Mutating a minibinder against transthyretin-like protein 46

The target was transthyretin-like protein 46 from Trichinellida.

Target sequence: MLLHFTGVLFFIFSTTVHCDLQRVIVKGKLMCGDKPAANIALKLVDIDIGSDDVLDKKTTDKEGNFIVDGKTSEMTNIDPILKIYHDCVDYLPCQRRWKIKIPKQYINHEGSKNLKIMDLGTWNLEAHLKEDINCF

Starting binder: NVIKIMAQFIQQFASLLVNLDELSAEEKKKSLEKAFKKHLKSKGIDFDKYKDKFKKYLDEAEEKVESFEDAKEFAKRILKEQ

Predicted complex (target, then binder):
Amino acid sequence: MLLHFTGVLFFIFSTTVHCDLQRVIVKGKLMCGDKPAANIALKLVDIDIGSDDVLDKKTTDKEGNFIVDGKTSEMTNIDPILKIYHDCVDYLPCQRRWKIKIPKQYINHEGSKNLKIMDLGTWNLEAHLKEDINCF
Amino acid sequence: NVIKIMAQFIQQFASLLVNLDELSAEEKKKSLEKAFKKHLKSKGIDFDKYKDKFKKYLDEAEEKVESFEDAKEFAKRILKEQ
């Protein structure tokens, strides 16, 4: 009677959850009118229930260039978003937040040999997008 | 210099078209046109001189651009046509 229960416990403990390493790389150059948009905060996040997971955090350099490069390991495909925080056109101490959805073809899965980089090119923050505003 | 500025706004529009679903193509065109007009005004340049060309490039980008890479190549073609 005791010998029959040991095998069942072994199988239950042997089941594993398979996670997939997922990497997202986004690069670009931000401008504010004629000038490079330096020190612009960027966050690459994975949208999750309850709260977003931050995959990478960067600021633009003196020329307005940036690269975000984030990795995570999850059971299902991530929902990556690039958040851009800027005050390019504000007359008050206000900060605007752009949320840019990352298409799924730019999610690099484990074993990929041809890394896909989402290259925005040059974007001007004077363009108005649908955005959240935070004023002090 | 105006043509370079125009190409950058067109590239941005085309990139948003293939990436950002929250706004219609029409809303994106209006936003980028307004930004381009404001940029030219700040430099003392008459937007009306470039309005029709800018609108034509927006419409062409909407028809032809399918990727971020296409948006960059389209902008290069705008610069080359000058």
């Amino acid at each position: 009677m005791l010998l029959h229960f040991t095998g069942v416990l072994f199988f239950i403990f042997s089941t594993t959850v398979h996670c997939d390493l997922q990497r997202v790389i986004v690069k670009g150059k931000l401008m504010c009118g004629d000038k490079p948009a330096a020190n612009i905060a960027l966050k690459l996040v994975d949208i999750d229930i309850g709260s977003d997971d931050v995959l990478d955090k960067k600021t633009t350099d003196k020329e307005g260039n940036f690269i975000v490069d984030g990795k995570t390991s999850e059971m299902t495909n991530i929902d990556p978003i690039l958040k851009i925080y800027h005050d390019c056109v504000d007359y008050l101490p206000c900060q605007r937040r752009w949320k840019i959805k990352i298409p799924k073809q730019y999610i690099n899965h484990e074993g990929s040999k041809n890394l896909k980089i989402m290259d925005l090119g040059t974007w001007n923050l004077e363009a108005h997008l649908k955005e959240d505003i935070n004023c002090f | 210099n105006v043509i370079k500025i125009m190409a950058q706004f067109i590239q941005q529009f085309a990139s948003l078209l293939v990436n950002l679903d929250e706004l219609s193509a029409e809303e994106k065109k209006k936003s980028l046109e307004k930004a381009f007009k404001k940029h030219l005004k700040s430099k003392g340049i008459d937007f009306d001189k470039y309005k029709d060309k800018f609108k034509k490039y927006l419409d062409e980008a909407e028809e032809k651009v399918e990727s971020f890479e296409d948006a960059k190549e389209f902008a290069k073609r705008i610069l080359k046509e000058q």

Nothing here was measured; every structure and outcome is a prediction.

With p.Asn19Phe + p.Ser31Tyr, the modelled binder appeared to bind less tightly than the starting template. Binder Asn19, in helix 1, had hydrogen-bonded to the backbone of target Lys101, and Ser31, in helix 2, to that of target His128. The phenylalanine instead lay against target Ile100 and Trp123, and the tyrosine against target Leu129 and Lys130. The rings may not have repaid the lost hydrogen bonds, though neither was tested alone.

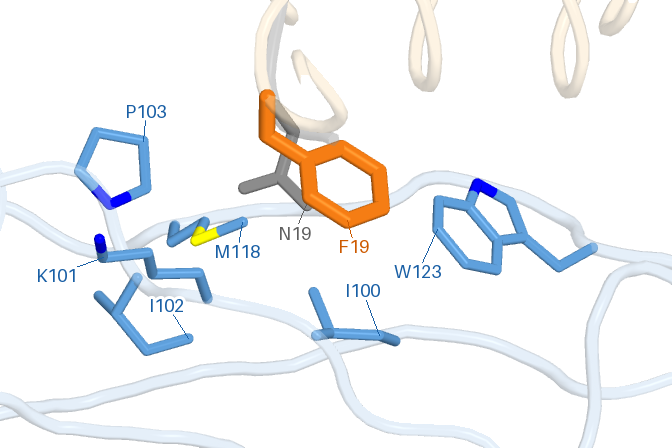
Binder p.Asn19Phe near target Ile100, Lys101 and Trp123, with the old side chain gray, the new one orange and target residues blue. Throughout, dashed lines are the polar contacts of just the one model drawn; some don't hold up in repeat predictions, and the text doesn't count them.

When the binder carried p.Lys38Phe + p.Glu69Ile, its predicted affinity fell. Binder Lys38 (helix 2) had grazed target Val89, and Glu69 (helix 4) target Tyr106 and Ile117. Neither replacement found a lasting partner, so the mutant probably traded well-solvated charges for exposed hydrophobic surface.

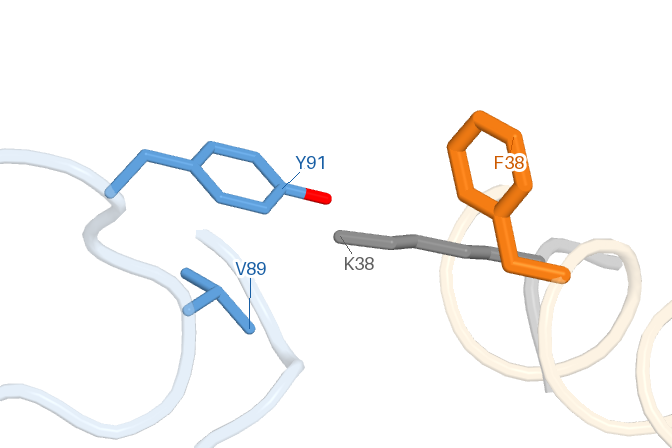
Binder p.Lys38Phe with target Val89 and Tyr91.

The p.Lys72Met mutant came out level with the template in predicted binding. This helix 4 position lost its salt bridge to target Asp119, but methionine rested against that residue and Gly121, perhaps compensating. Ties were not carried forward, so the template stayed unchanged.

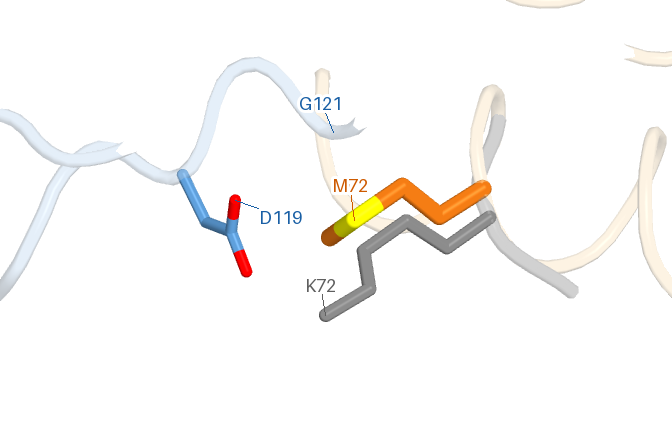
Binder p.Lys72Met with target Asp119 and Gly121.

With p.Gln12Val, the binder was predicted to hold the target about as firmly. In helix 1, glutamine had touched target Trp123 and hydrogen-bonded to the backbone of target Asn124. Valine's side chain could form no such bond, but its nonpolar contact with target Trp98, Trp123 and Ala127 seemed a fair exchange.

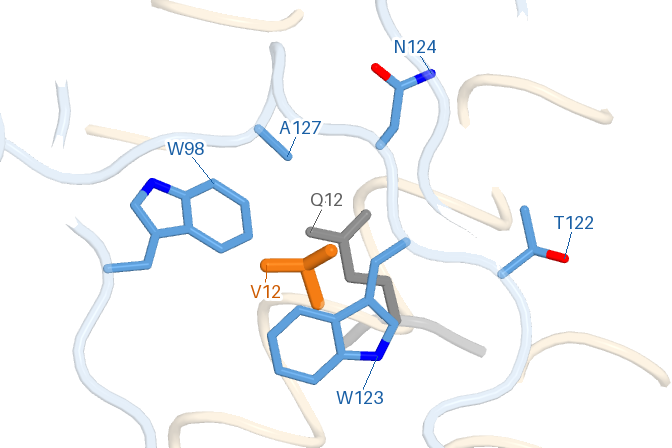
Binder p.Gln12Val among target Trp98, Trp123, Asn124 and Ala127.

After p.Gln8Glu + p.Leu20Gln, the complex was expected to form more readily, and this mutant became the template. Binder Glu8, in helix 1, settled against target Thr122, which glutamine had only brushed. Binder loop residue 20 stayed at the fringe, first near target Lys99 and then also near Leu129 and Lys130. Either closer contact at 8 or a more water-friendly side chain at 20 could have helped.

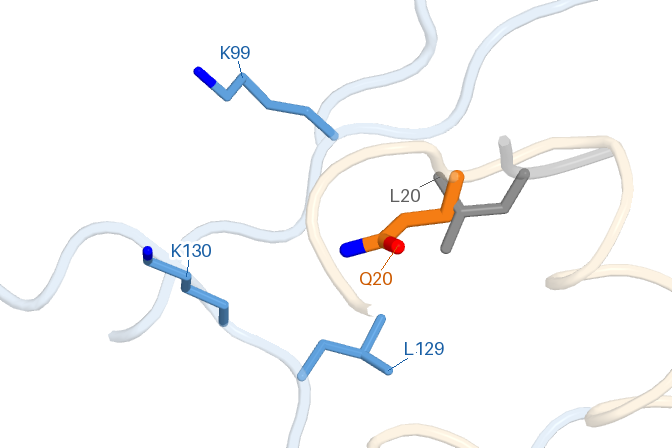
Binder p.Leu20Gln near target Lys99, Leu129 and Lys130.

With p.Asn19Ile, the binder appeared to bind more tightly in the model, and the mutation was kept. The side-chain hydrogen bond to target Lys101 went, while the bond between the two backbones survived. Isoleucine nestled among target Ile100, Pro103, Met118 and Trp123, a hydrophobic patch that probably suited it better than an amide. Phenylalanine had reached less of this patch, although its companion mutation clouded the comparison.

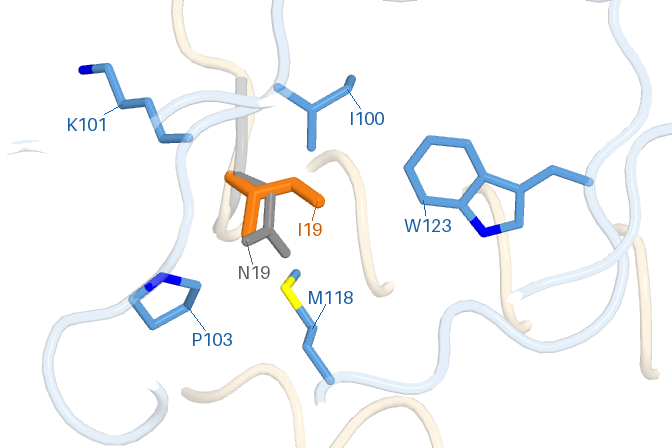
Binder p.Asn19Ile among target Ile100, Lys101, Pro103, Met118 and Trp123.

Given p.Ala35Tyr + p.Glu69Val, the binder's computed affinity dropped. Binder Ala35, in helix 2, had sat against target Ala127, and tyrosine spread onto the flanking Glu126 and His128. Valine gave up the hydrogen bond that binder Glu69 made to target Tyr106 in this template, and binder Asp21 lost its salt bridge with target Lys101. Crowding at 35, the missing polar bonds, or both may have been responsible.

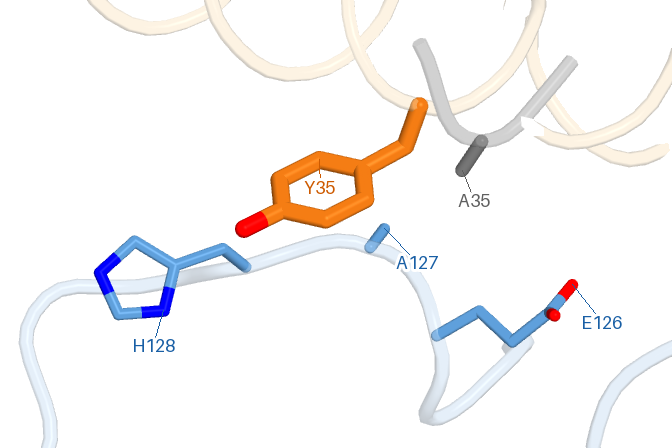
Binder p.Ala35Tyr beside target Glu126, Ala127 and His128.

Predicted binding put p.Leu16Arg + p.Ala35Val behind the template. In helix 1, arginine kept leucine's contacts with target Trp123 and Leu129 and added a hydrogen bond to the backbone of target His128. Valine reached beyond target Ala127 to Asn124 and Glu126. However, binder Ile19 came away from target Pro103, Met118 and Trp123, suggesting that one or both larger side chains had unseated it.

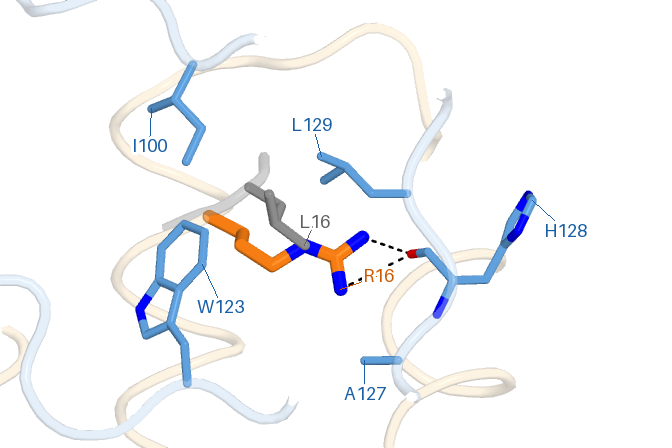
Binder p.Leu16Arg near target Trp123, His128 and Leu129.

With p.Gln11Lys + p.Ser15Thr, both in helix 1, the modelled binder held the target far less firmly. Binder Gln11 had hydrogen-bonded to the backbone of target Leu120, whereas lysine merely skimmed that loop. Threonine touched target Trp123 as serine had. Binder Phe68 also lost contact with target Asp119 and Leu120, so a loosened loop was a plausible cause, though neither mutation could be singled out.

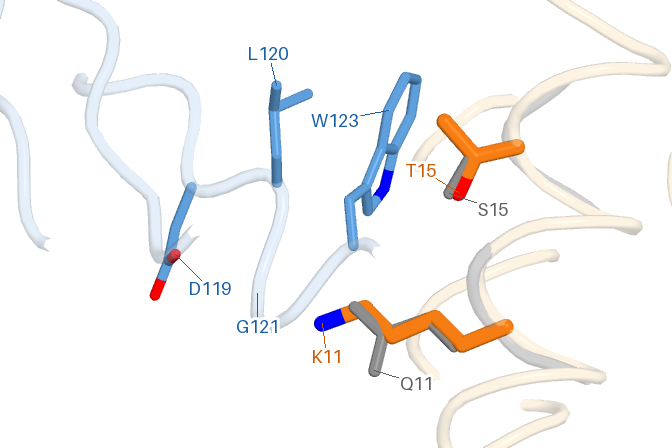
Binder p.Gln11Lys + p.Ser15Thr with target Asp119, Leu120, Gly121 and Trp123.

After p.Lys38Arg, the complex was predicted to form about as readily. In this template binder Lys38 made a salt bridge with target Glu126, and arginine preserved it, so either positive side chain seemed to serve.

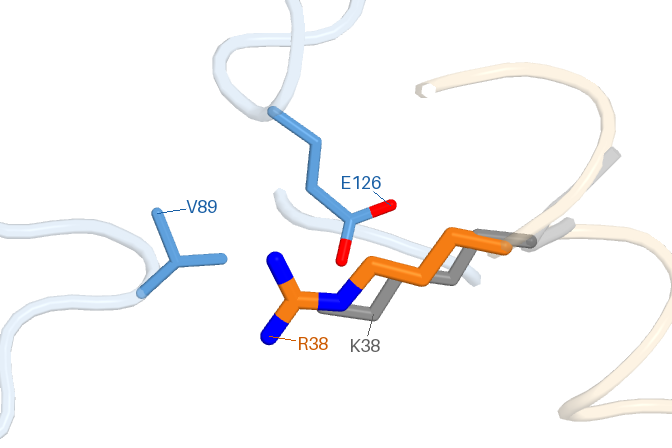
Binder p.Lys38Arg near target Val89 and Glu126.

With p.Glu22Lys, the modelled binder appeared to bind about as tightly. The glutamate, in a binder loop, had leaned on target Lys130, while lysine sat near the like charge of target Lys99. The contacts did not explain why this was tolerated.

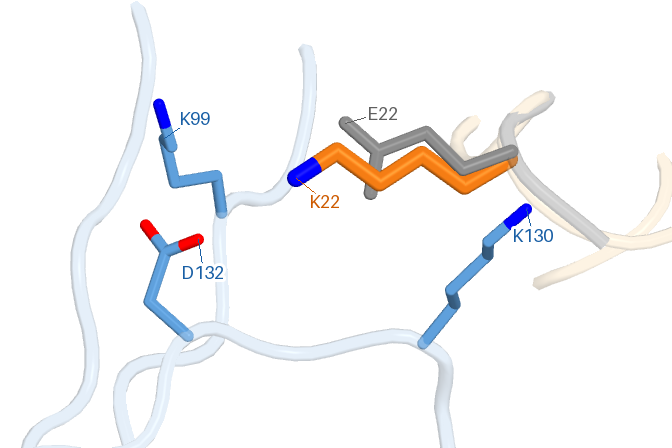
Binder p.Glu22Lys with target Lys99, Lys130 and Asp132.

When the binder carried p.Ser31Val + p.Lys72Arg, its predicted affinity held steady. Binder residue 31 exchanged its hydrogen bond to target His128 for contact with target Ala127, and residue 72 only brushed target Asp119, before and after. Binder His39 and Lys43 gained polar bonds to target Asp34, possibly offsetting the loss.

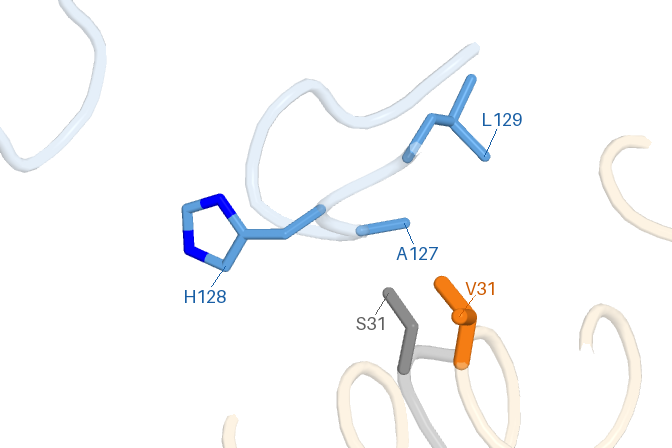
Binder p.Ser31Val beside target Ala127, His128 and Leu129.

The p.Gln12Trp + p.Lys72Tyr mutant came out far behind the template in computed binding. Tryptophan touched target Trp98, Trp123, Asn124 and Ala127 but lacked glutamine's hydrogen bond, and tyrosine lost lysine's faint contact with target Asp119. Binder Glu8, Phe9 and Ile19 parted from target Thr122, Asn124 and Pro103, respectively. Since valine had shed the same hydrogen bond harmlessly, bulk displacing helix 1 seemed a likelier cause, although the tyrosine could have contributed.

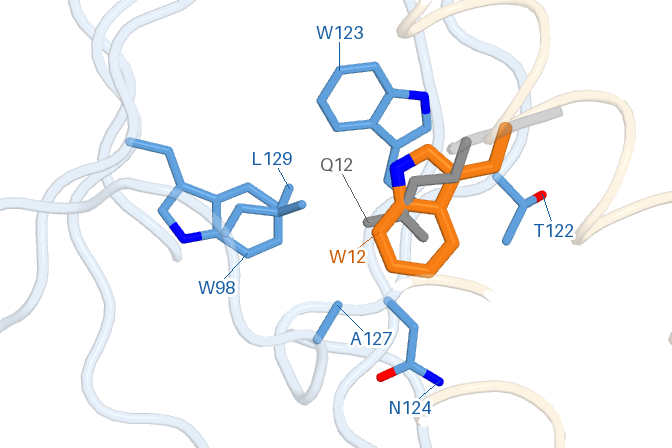
Binder p.Gln12Trp among target Trp98, Trp123, Asn124 and Ala127.

With p.Ser15Ile, the binder was computed to hold the target about as firmly. Isoleucine retained serine's contact with target Trp123 and reached target Leu120, but binder Phe68 let go of that leucine. One hydrophobic contact may simply have replaced another.

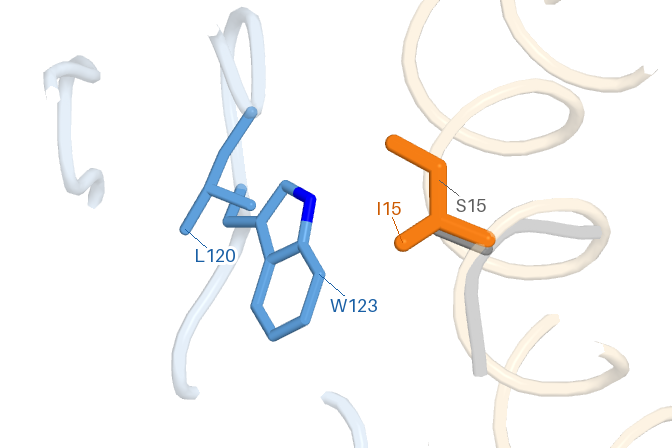
Binder p.Ser15Ile beside target Leu120 and Trp123.

After p.Phe9His, the complex was predicted to form more readily, and the mutation joined the template. Phenylalanine, in helix 1, had only rested against target Asn124, whereas histidine hydrogen-bonded to it. A polar ring probably made a better partner for this polar residue. Binder Ser42 also gained a hydrogen bond to target Asp34, while binder Ser15 slipped off target Trp123.

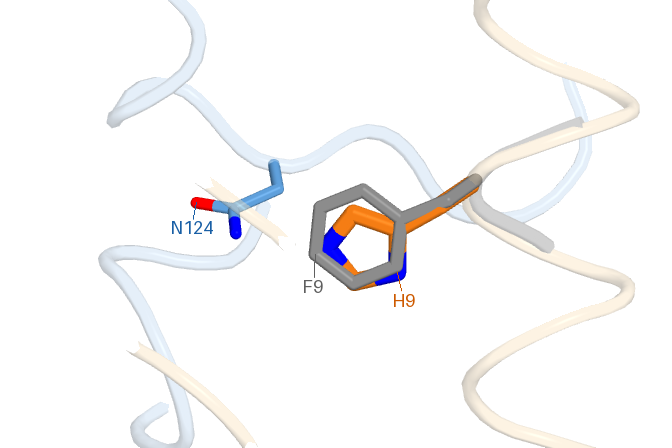
Binder p.Phe9His beside target Asn124.

With p.His39Gln, the binder appeared to bind about as tightly in the model. Like histidine, glutamine at this helix 2 position lay against target Gly33 and Asp34. It added a hydrogen bond to that aspartate, and binder Lys43 added a salt bridge, but these may only have replaced interactions with water.

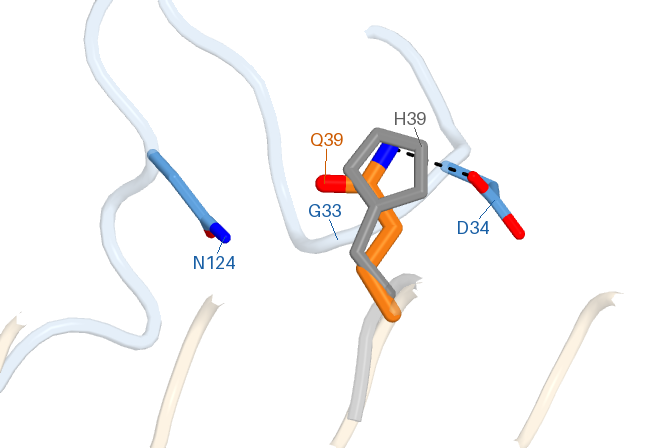
Binder p.His39Gln near target Gly33, Asp34 and Asn124.

Given p.His39Tyr, the binder's predicted affinity stayed much the same. Tyrosine covered target Gly33 and Asp34 as histidine had, and the salt bridge from binder Lys43 appeared again. The site seemed to accept several polar shapes, and histidine remained.

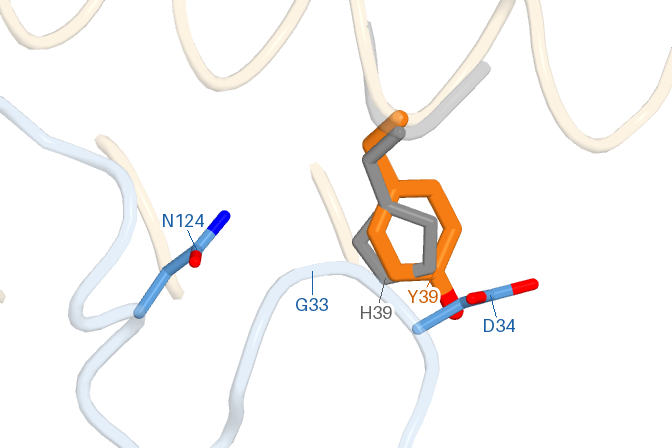
Binder p.His39Tyr near target Gly33, Asp34 and Asn124.

The best design overall carried p.Gln8Glu + p.Phe9His + p.Asn19Ile + p.Leu20Gln. It was predicted to bind far better than the starting binder, with a confidently modelled interface.

Final binder: NVIKIMAEHIQQFASLLVIQDELSAEEKKKSLEKAFKKHLKSKGIDFDKYKDKFKKYLDEAEEKVESFEDAKEFAKRILKEQ

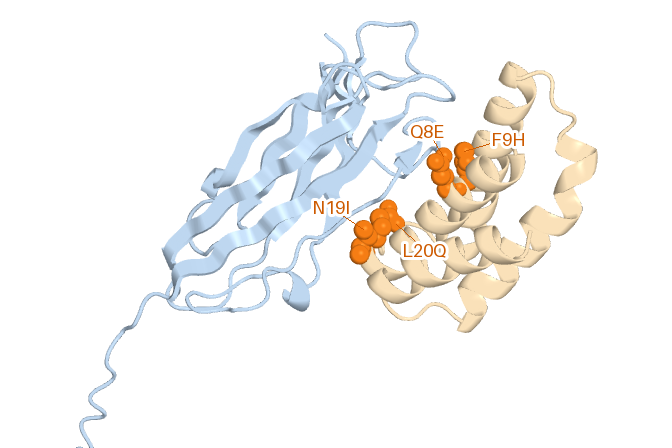
The final complex, with the target pale blue, the binder pale orange and side chains that differ from the start as orange spheres.

The predictions favored a hydrophobic center, with binder Ile19 in the patch formed by target Ile100, Pro103, Met118 and Trp123. Around it, binder Leu16 lay on target Trp123 and Leu129, and binder Phe68, never mutated, on target Tyr106, Met118 and Leu120. They also favored polar partners alongside, most clearly binder His9 bonding to target Asn124; binder Glu8 and Gln20 earned credit only as a pair. A positive side chain at binder 38 paired with target Glu126, while binder positions 22 and 39 tolerated the changes tried.

The cautions all came from double mutants and so were less certain. On the binder, the predictions argued against bulky rings at 12 and 19, arginine at 16, enlarging Ala35, hydrophobic replacements for Glu69, and especially lysine at 11 combined with threonine at 15. Extra contact at a mutated site tended not to pay when binder Ile19 or Phe68 lost contact in return.